# Shaping an antibody against a DUF1801 protein

The starting design was an antibody Fv, modelled with loops from both its heavy chain (HC) and light chain (LC) against a DUF1801 domain-containing protein from Cyclobacteriaceae.

Target sequence: MKTESSNPVLIYLDQLDHPLKPEILKIREIIFSANPDLTEHIKWNAPSFCLEGEDKITYNLSPKKDSIQLVLHRGAKKRDLPKEKLINEDSGLLKWAANDRAVIRFTSMQEILEDETKIQEIIQKWLEVA

Starting design: VH: QVQLQETGGGLVQPGGSMKISCVTSGFTFKYQDMSWVRQSPGKGLEWVAEIEDEDDGYTTYYAPSVKGRFTVSRDDSQNMVYLQMNNLRAEDTGIYYCAQLEVIPGDGDYWGQGTTVTVSS VL: DIVLTQTPLTLPVSPGQRATISCRASQSLEYGGMFYLNWYQQKPGQPPKLLVHASDLLASGVPARFSGSGSGTDFTLTIHPVEPEDFATYYCQQDLEYPLTFGGGTKLEIK

Predicted starting complex, target first:
């Protein structure tokens, strides 16, 4: 019988050789602390977090970049593009690629720890509307 | 709707220069890396150049076949990406596509329809 | 530079049959437990279109008759059953490192 070790995300993280691996693991903790009902799988070459069967939050861990990105989105399903940004917030952390897709970029553990509460609040707001 | 449209192709003699352009709409261009990919009957698809967004310092990358002769650039205020091509050779002949090649969560790739560059005497 | 070698160059098949296209990389495409090998479809007069990313993950809107597989240096695109709209040229492409490179293409033709 397969156990927790057969979880594709946990296998991926165990094998990950990334200079920002501690940061990736810390961000995962923050994501689940924001909503413990999230599920996870591998999609788009990275851990992706789902609520109610739809992907909402996905890492971008491209080996061509010196940073990690957390992408807030509404999954692969086609939807009407909203006329305004899905959430209203003033943290300065979000880069909006579209009204329904935004990115948070991380380069260090200090950055994550300083912004932990803001990151968690952004994720909570996103999951309520996305 | 996401749209990418290349312009500026045409006929040029070997050793000549040409600048092609790509205008984009339907996404926040300034946050996207942009690429040029060319295609010819003899060589198929070839990635040519890429320019990263402002956060990554507008860093540029080139295929060995064009490095030193081609320059990629962008104008974020106009949603434009450019390719300056100098010292053109017959093997540079092809269809030049402007593309967003990154696999983006919640989205896909985007390509223009291409502009043809013909290097012939 | 990472060289991608596709076989066959031309693949004649009849609708309803299985098509199998291979891509071999000159070095491993693995990073962090994932394989950075993509597949594109191109029909005449059109730009390429992403079908598969990360070796085996279907792009949005791609029918289930397409599948990718493989690891390390050896990758396969399979189409089963082949439909009339699938006759096109297929390219593999690596996005592990610069320069990004494409395979030479496989033309899927009606038999």

Binder residues here carry HC or LC and are numbered sequentially along each chain; unprefixed residues are the target's. All structures and outcomes came from computation, and none from an assay.

The heavy chain brought carboxylates to the target's basic residues: HC D33, HC E52 and HC D56 to K65, HC D55 to K95, and HC D107 to R101. In CDR-H3, HC P105 lay against W44, T58, V71 and H73. The light chain gathered around two target loops, at N45 and at P63 and K64.

## 1. LC L96M

What LC L96M produced was weaker predicted binding. The CDR-L3 leucine had rested on P63, and with methionine the model found no reliable pose. Perhaps a branched side chain suited the proline ring better than a flexible one, but there was no trustworthy geometry to check.

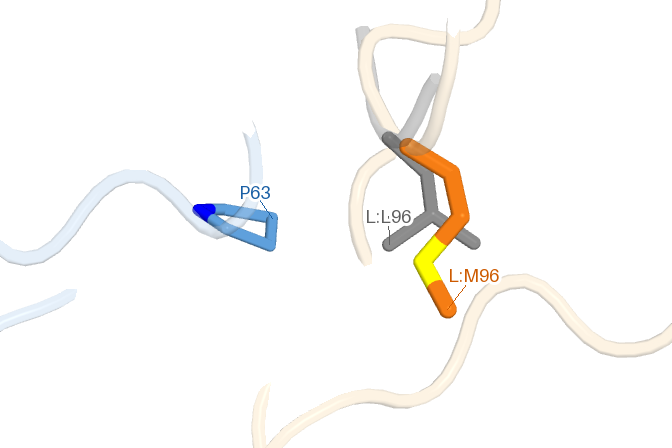
LC L96M beside P63, with the old side chain gray, the new one orange and the target blue. The close-ups each come from a single predicted structure, whose polar contacts are dashed; only those that persist from model to model count as bonds in the text.

## 2. LC G33K and LC D95Y

With LC G33K and LC D95Y in place, the binder was predicted to bind worse. The CDR-L1 glycine had made no consistent contact, while the CDR-L3 aspartate had hydrogen-bonded to K64 through its backbone. Again the pose was uncertain, and neither change could be blamed alone.

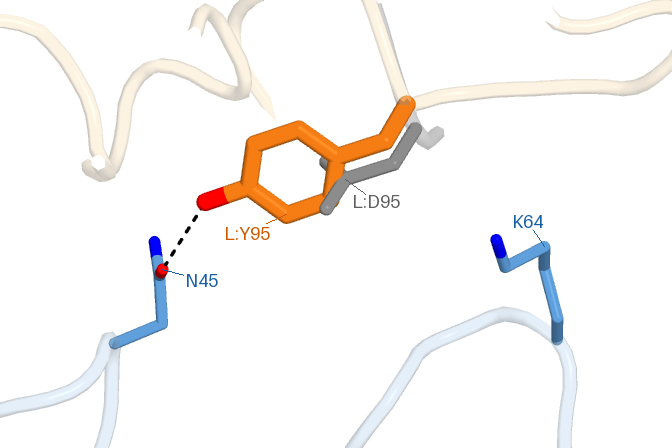
LC D95Y with target N45 and K64.

## 3. HC G106W

HC G106W made about no difference to predicted complex formation. The CDR-H3 glycine had only grazed W44, H73 and G75, and tryptophan settled against W44. However, HC T28 lost contacts with A97, and HC D56 its salt bridge to K65. Gains and losses may have cancelled, so glycine stayed.

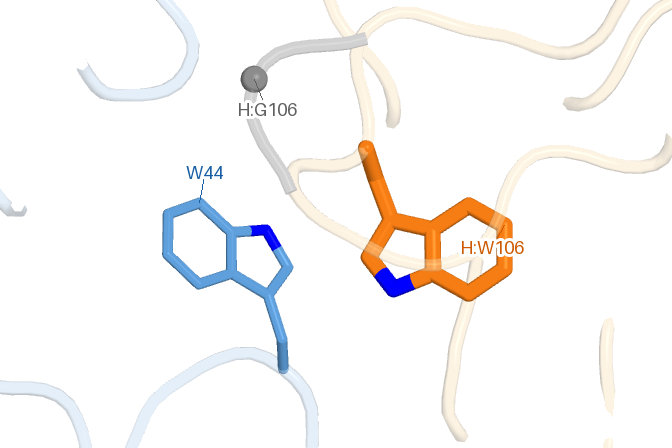
HC G106W near W44, with the old binder overlaid on the new pose.

## 4. LC Y36W

LC Y36W appeared to improve binding in the model. The CDR-L1 tyrosine had touched N45 and P63; tryptophan kept both and reached S62. Its larger ring probably covered this loop surface more fully, and the change was carried forward.

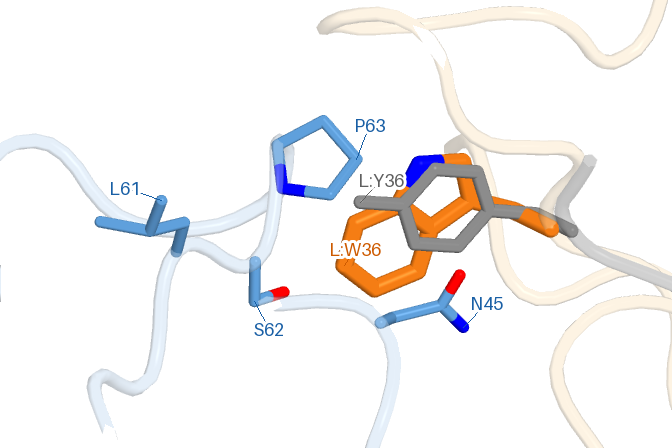
LC Y36W with target N45, L61, S62 and P63.

## 5. HC E52L

HC E52L gave tighter predicted binding and was also kept. The CDR-H2 glutamate had formed a salt bridge with K65, whereas leucine made no consistent contact, so contacts alone did not explain the gain. With HC D33 and HC D56 nearby, one possibility was relief of crowded negative charge.

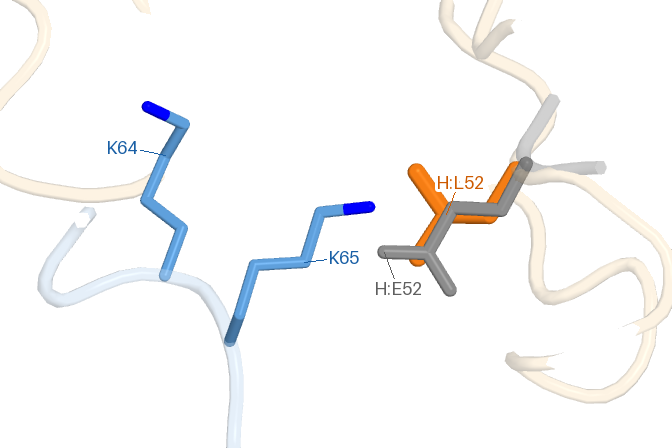
HC E52L near target K64 and K65.

## 6. HC P105Q and LC L96W

Carrying HC P105Q and LC L96W, the binder was expected to bind worse than the best design so far. Glutamine touched H73 and R101 but gave up proline's contacts with W44, T58 and V71. Tryptophan only brushed P63, where leucine had packed. HC E102 also lost its hydrogen bond to N60, and HC D107 its salt bridge to R101. Either change could have been responsible.

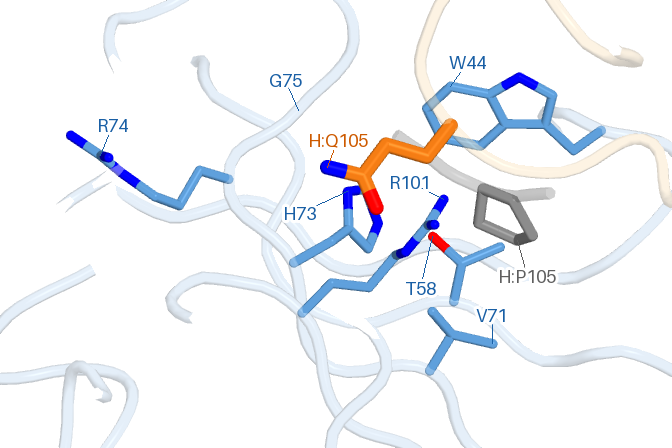
HC P105Q among target residues including W44, T58, V71, H73 and R101.

## 7. LC Y31N and LC E97G

For LC Y31N with LC E97G, the predicted consequence was a loss. Asparagine still touched P63 from CDR-L1, and glycine, like the glutamate before it, hardly met K64. Yet the backbone hydrogen bond from LC D95 to K64 disappeared. Glycine may have loosened CDR-L3, or the aromatic ring may have been missed.

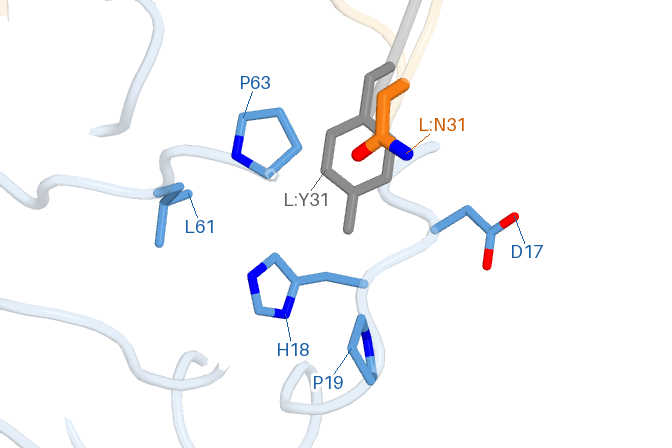
LC Y31N with target D17, H18, P19, L61 and P63.

## 8. HC D55N and LC L100N

HC D55N and LC L100N together appeared to impair modelled binding. Neutralizing the CDR-H2 aspartate removed its salt bridge and packing with K95, though the asparagine's backbone bonded to R105. In CDR-L3, a hydrogen bond to K64 replaced leucine's packing, and LC D95 traded its backbone bond for a salt bridge. The new polar contacts apparently did not repay the losses.

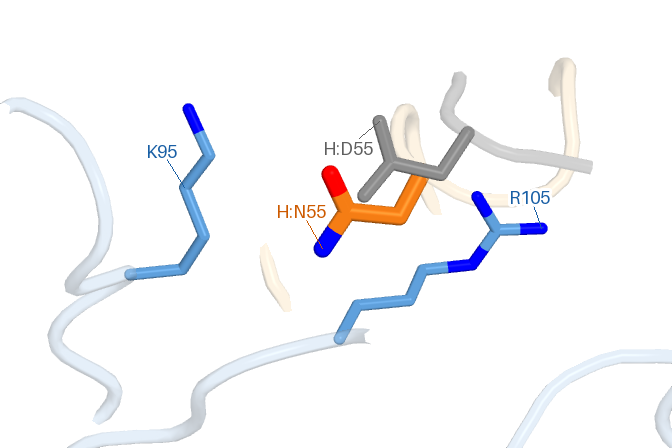
HC D55N with target K95 and R105.

## 9. HC Y31W and LC G32P

What HC Y31W and LC G32P produced was tighter predicted binding, and both were retained. The CDR-H1 tryptophan kept tyrosine's contact with K95 but lost W96. In CDR-L1, proline packed on Y12 and L16, which glycine had only skimmed. LC F35 gained a backbone hydrogen bond to N45, and LC L57 reached W44. Proline may have steadied the loop, although its contribution was never isolated.

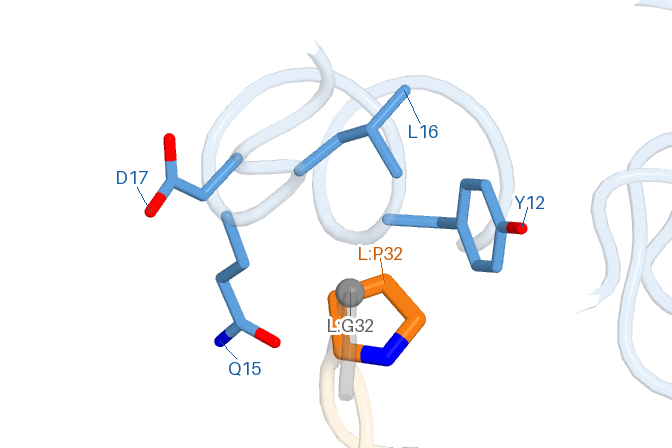
LC G32P with target Y12, Q15, L16 and D17.

## 10. HC G106R and LC D95A

With HC G106R and LC D95A, the model suggested poorer binding. Arginine's backbone bonded to W44, but HC P105 slipped off T58 and V71, and HC E102 exchanged N60 for a salt bridge with K64. Alanine preserved the backbone bond to K64. Rearrangement of CDR-H3 and loss of the aspartate's charge were both plausible causes.

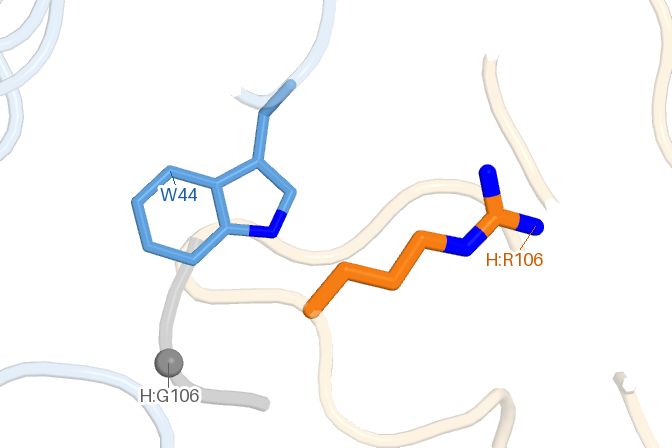
HC G106R near W44, with the old binder superimposed on the new pose.

## 11. LC L57I and LC D95N

The computed result of LC L57I with LC D95N was a loss of binding strength. In CDR-L2, isoleucine kept leucine's contact with K43 but lost W44, and LC F35 no longer bonded to N45. Asparagine maintained the backbone bond to K64, so keeping that bond was again not enough.

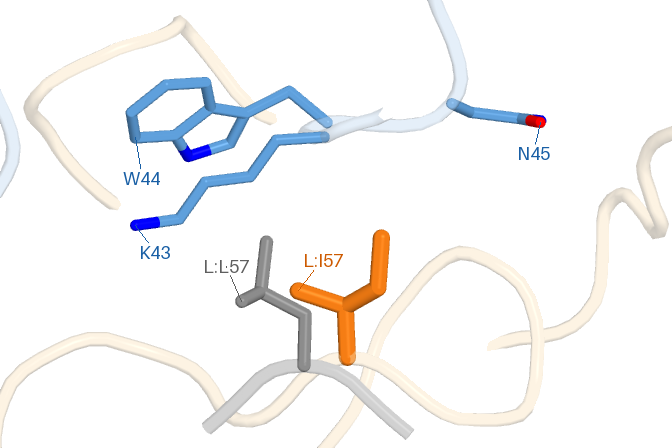
LC L57I with target K43, W44 and N45.

## 12. LC D95W

LC D95W appeared to impair predicted binding severely. Tryptophan lay against K64 without the backbone hydrogen bond. CDR-L1 suffered too: LC Y31 lost a bond to the D17 backbone, LC P32 left Y12, and LC F35 lost its bond to N45. The bulky ring probably disturbed the neighboring loop. Every replacement tried here also removed a negative charge near K64, which may have mattered.

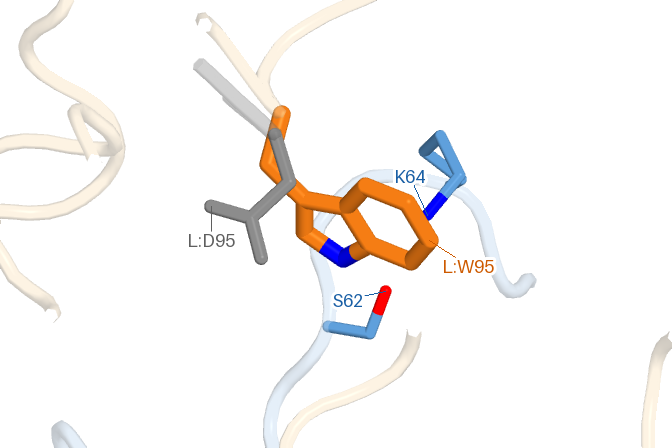
LC D95W with target S62 and K64.

## 13. LC G33L and LC M34S

LC G33L with LC M34S yielded tighter predicted binding and became the best design so far. Where glycine had just grazed Q15, leucine lay along the helix at I11, Y12 and Q15. Serine surrendered methionine's contacts with Y12 and I42 but hydrogen-bonded to N45, while LC F35 and LC A54 lost contacts there. The pair seemed to divide the work, with a nonpolar side chain for the helix and a small polar one for the asparagine.

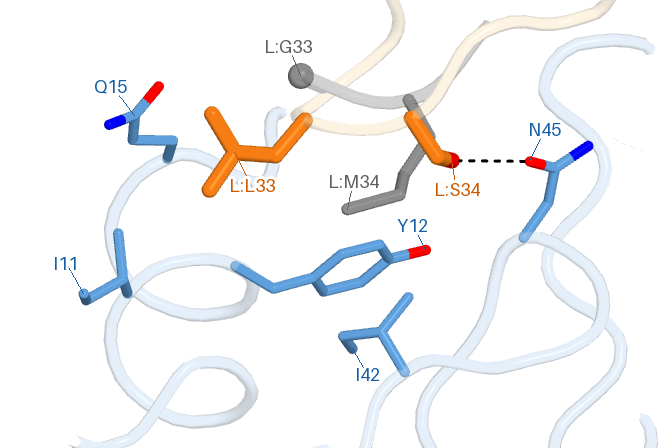
LC G33L and LC M34S with target I11, Y12, Q15, I42 and N45.

## 14. HC D55W and LC W36Y

With HC D55W and LC W36Y in place, predicted binding was about the same, and neither was adopted. The new tryptophan gave up the K95 salt bridge and packed on S67 and R105. Returning to tyrosine lost S62, and the bond from LC S34 to N45 also went. Since tryptophan had earlier been favored at LC 36, HC W55 may have compensated. The K95 salt bridge, at least, looked replaceable.

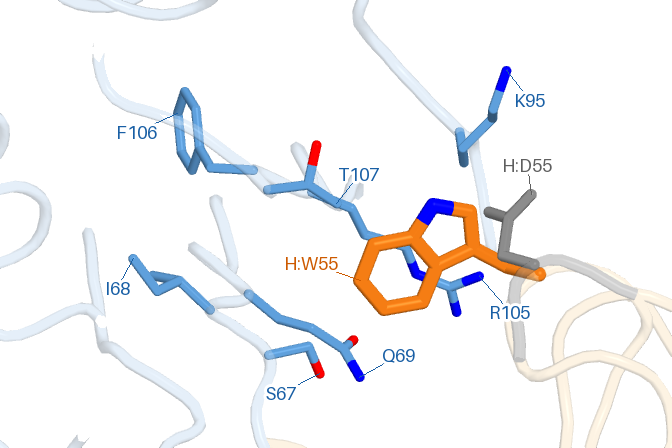
HC D55W among target residues including S67, Q69, K95 and R105.

## 15. HC P105E

For HC P105E, the computed effect on complex formation was a loss. Glutamate kept only W44 of proline's partners, and LC L96 came off P63. Like glutamine earlier, it left T58 and V71, suggesting that this patch preferred a compact, nonpolar ring to a long polar side chain.

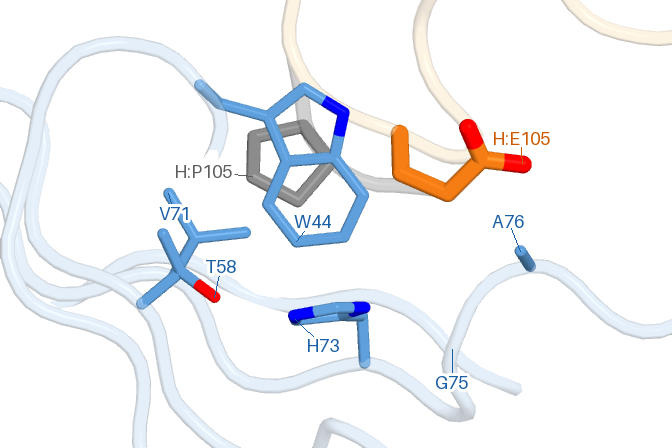
HC P105E with target W44, T58, V71, H73, G75 and A76.

## The resulting design

The best design came from trial 13 and combined HC Y31W and HC E52L with LC G32P, LC G33L, LC M34S and LC Y36W. It was predicted to bind far better than the start, with a confidently modelled interface in which HC L52 now packed on K65.

Final design: VH: QVQLQETGGGLVQPGGSMKISCVTSGFTFKWQDMSWVRQSPGKGLEWVAEILDEDDGYTTYYAPSVKGRFTVSRDDSQNMVYLQMNNLRAEDTGIYYCAQLEVIPGDGDYWGQGTTVTVSS VL: DIVLTQTPLTLPVSPGQRATISCRASQSLEYPLSFWLNWYQQKPGQPPKLLVHASDLLASGVPARFSGSGSGTDFTLTIHPVEPEDFATYYCQQDLEYPLTFGGGTKLEIK

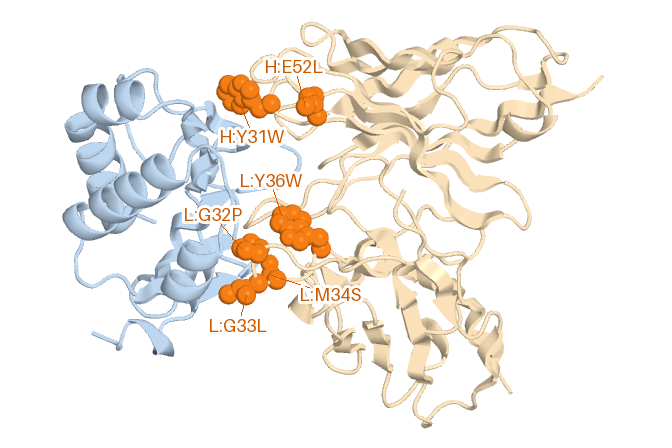
The final complex, with the target pale blue, the binder pale orange and the changed side chains as orange spheres.

## What the predictions favored

The predictions favored a CDR-L1 that covered the target closely: proline and leucine at LC 32 and 33 against the Y12 helix, a small hydrogen-bonding residue at LC 34 for N45, and a large aromatic at LC 36 over S62 and P63. Of these, only the tryptophan was tested alone.

They also favored keeping HC P105 on the W44 and V71 patch, LC L96 on P63, and LC D95 beside K64. Carboxylates at HC 33, 56 and 107 still met K65, R105 and R101, but leucine was preferred at HC 52, so not every salt bridge was worth keeping.

The changes to avoid were long polar side chains at HC 105, substitutes for leucine at LC 96, and above all bulk at LC 95. Enlarging HC G106 brought no predicted benefit.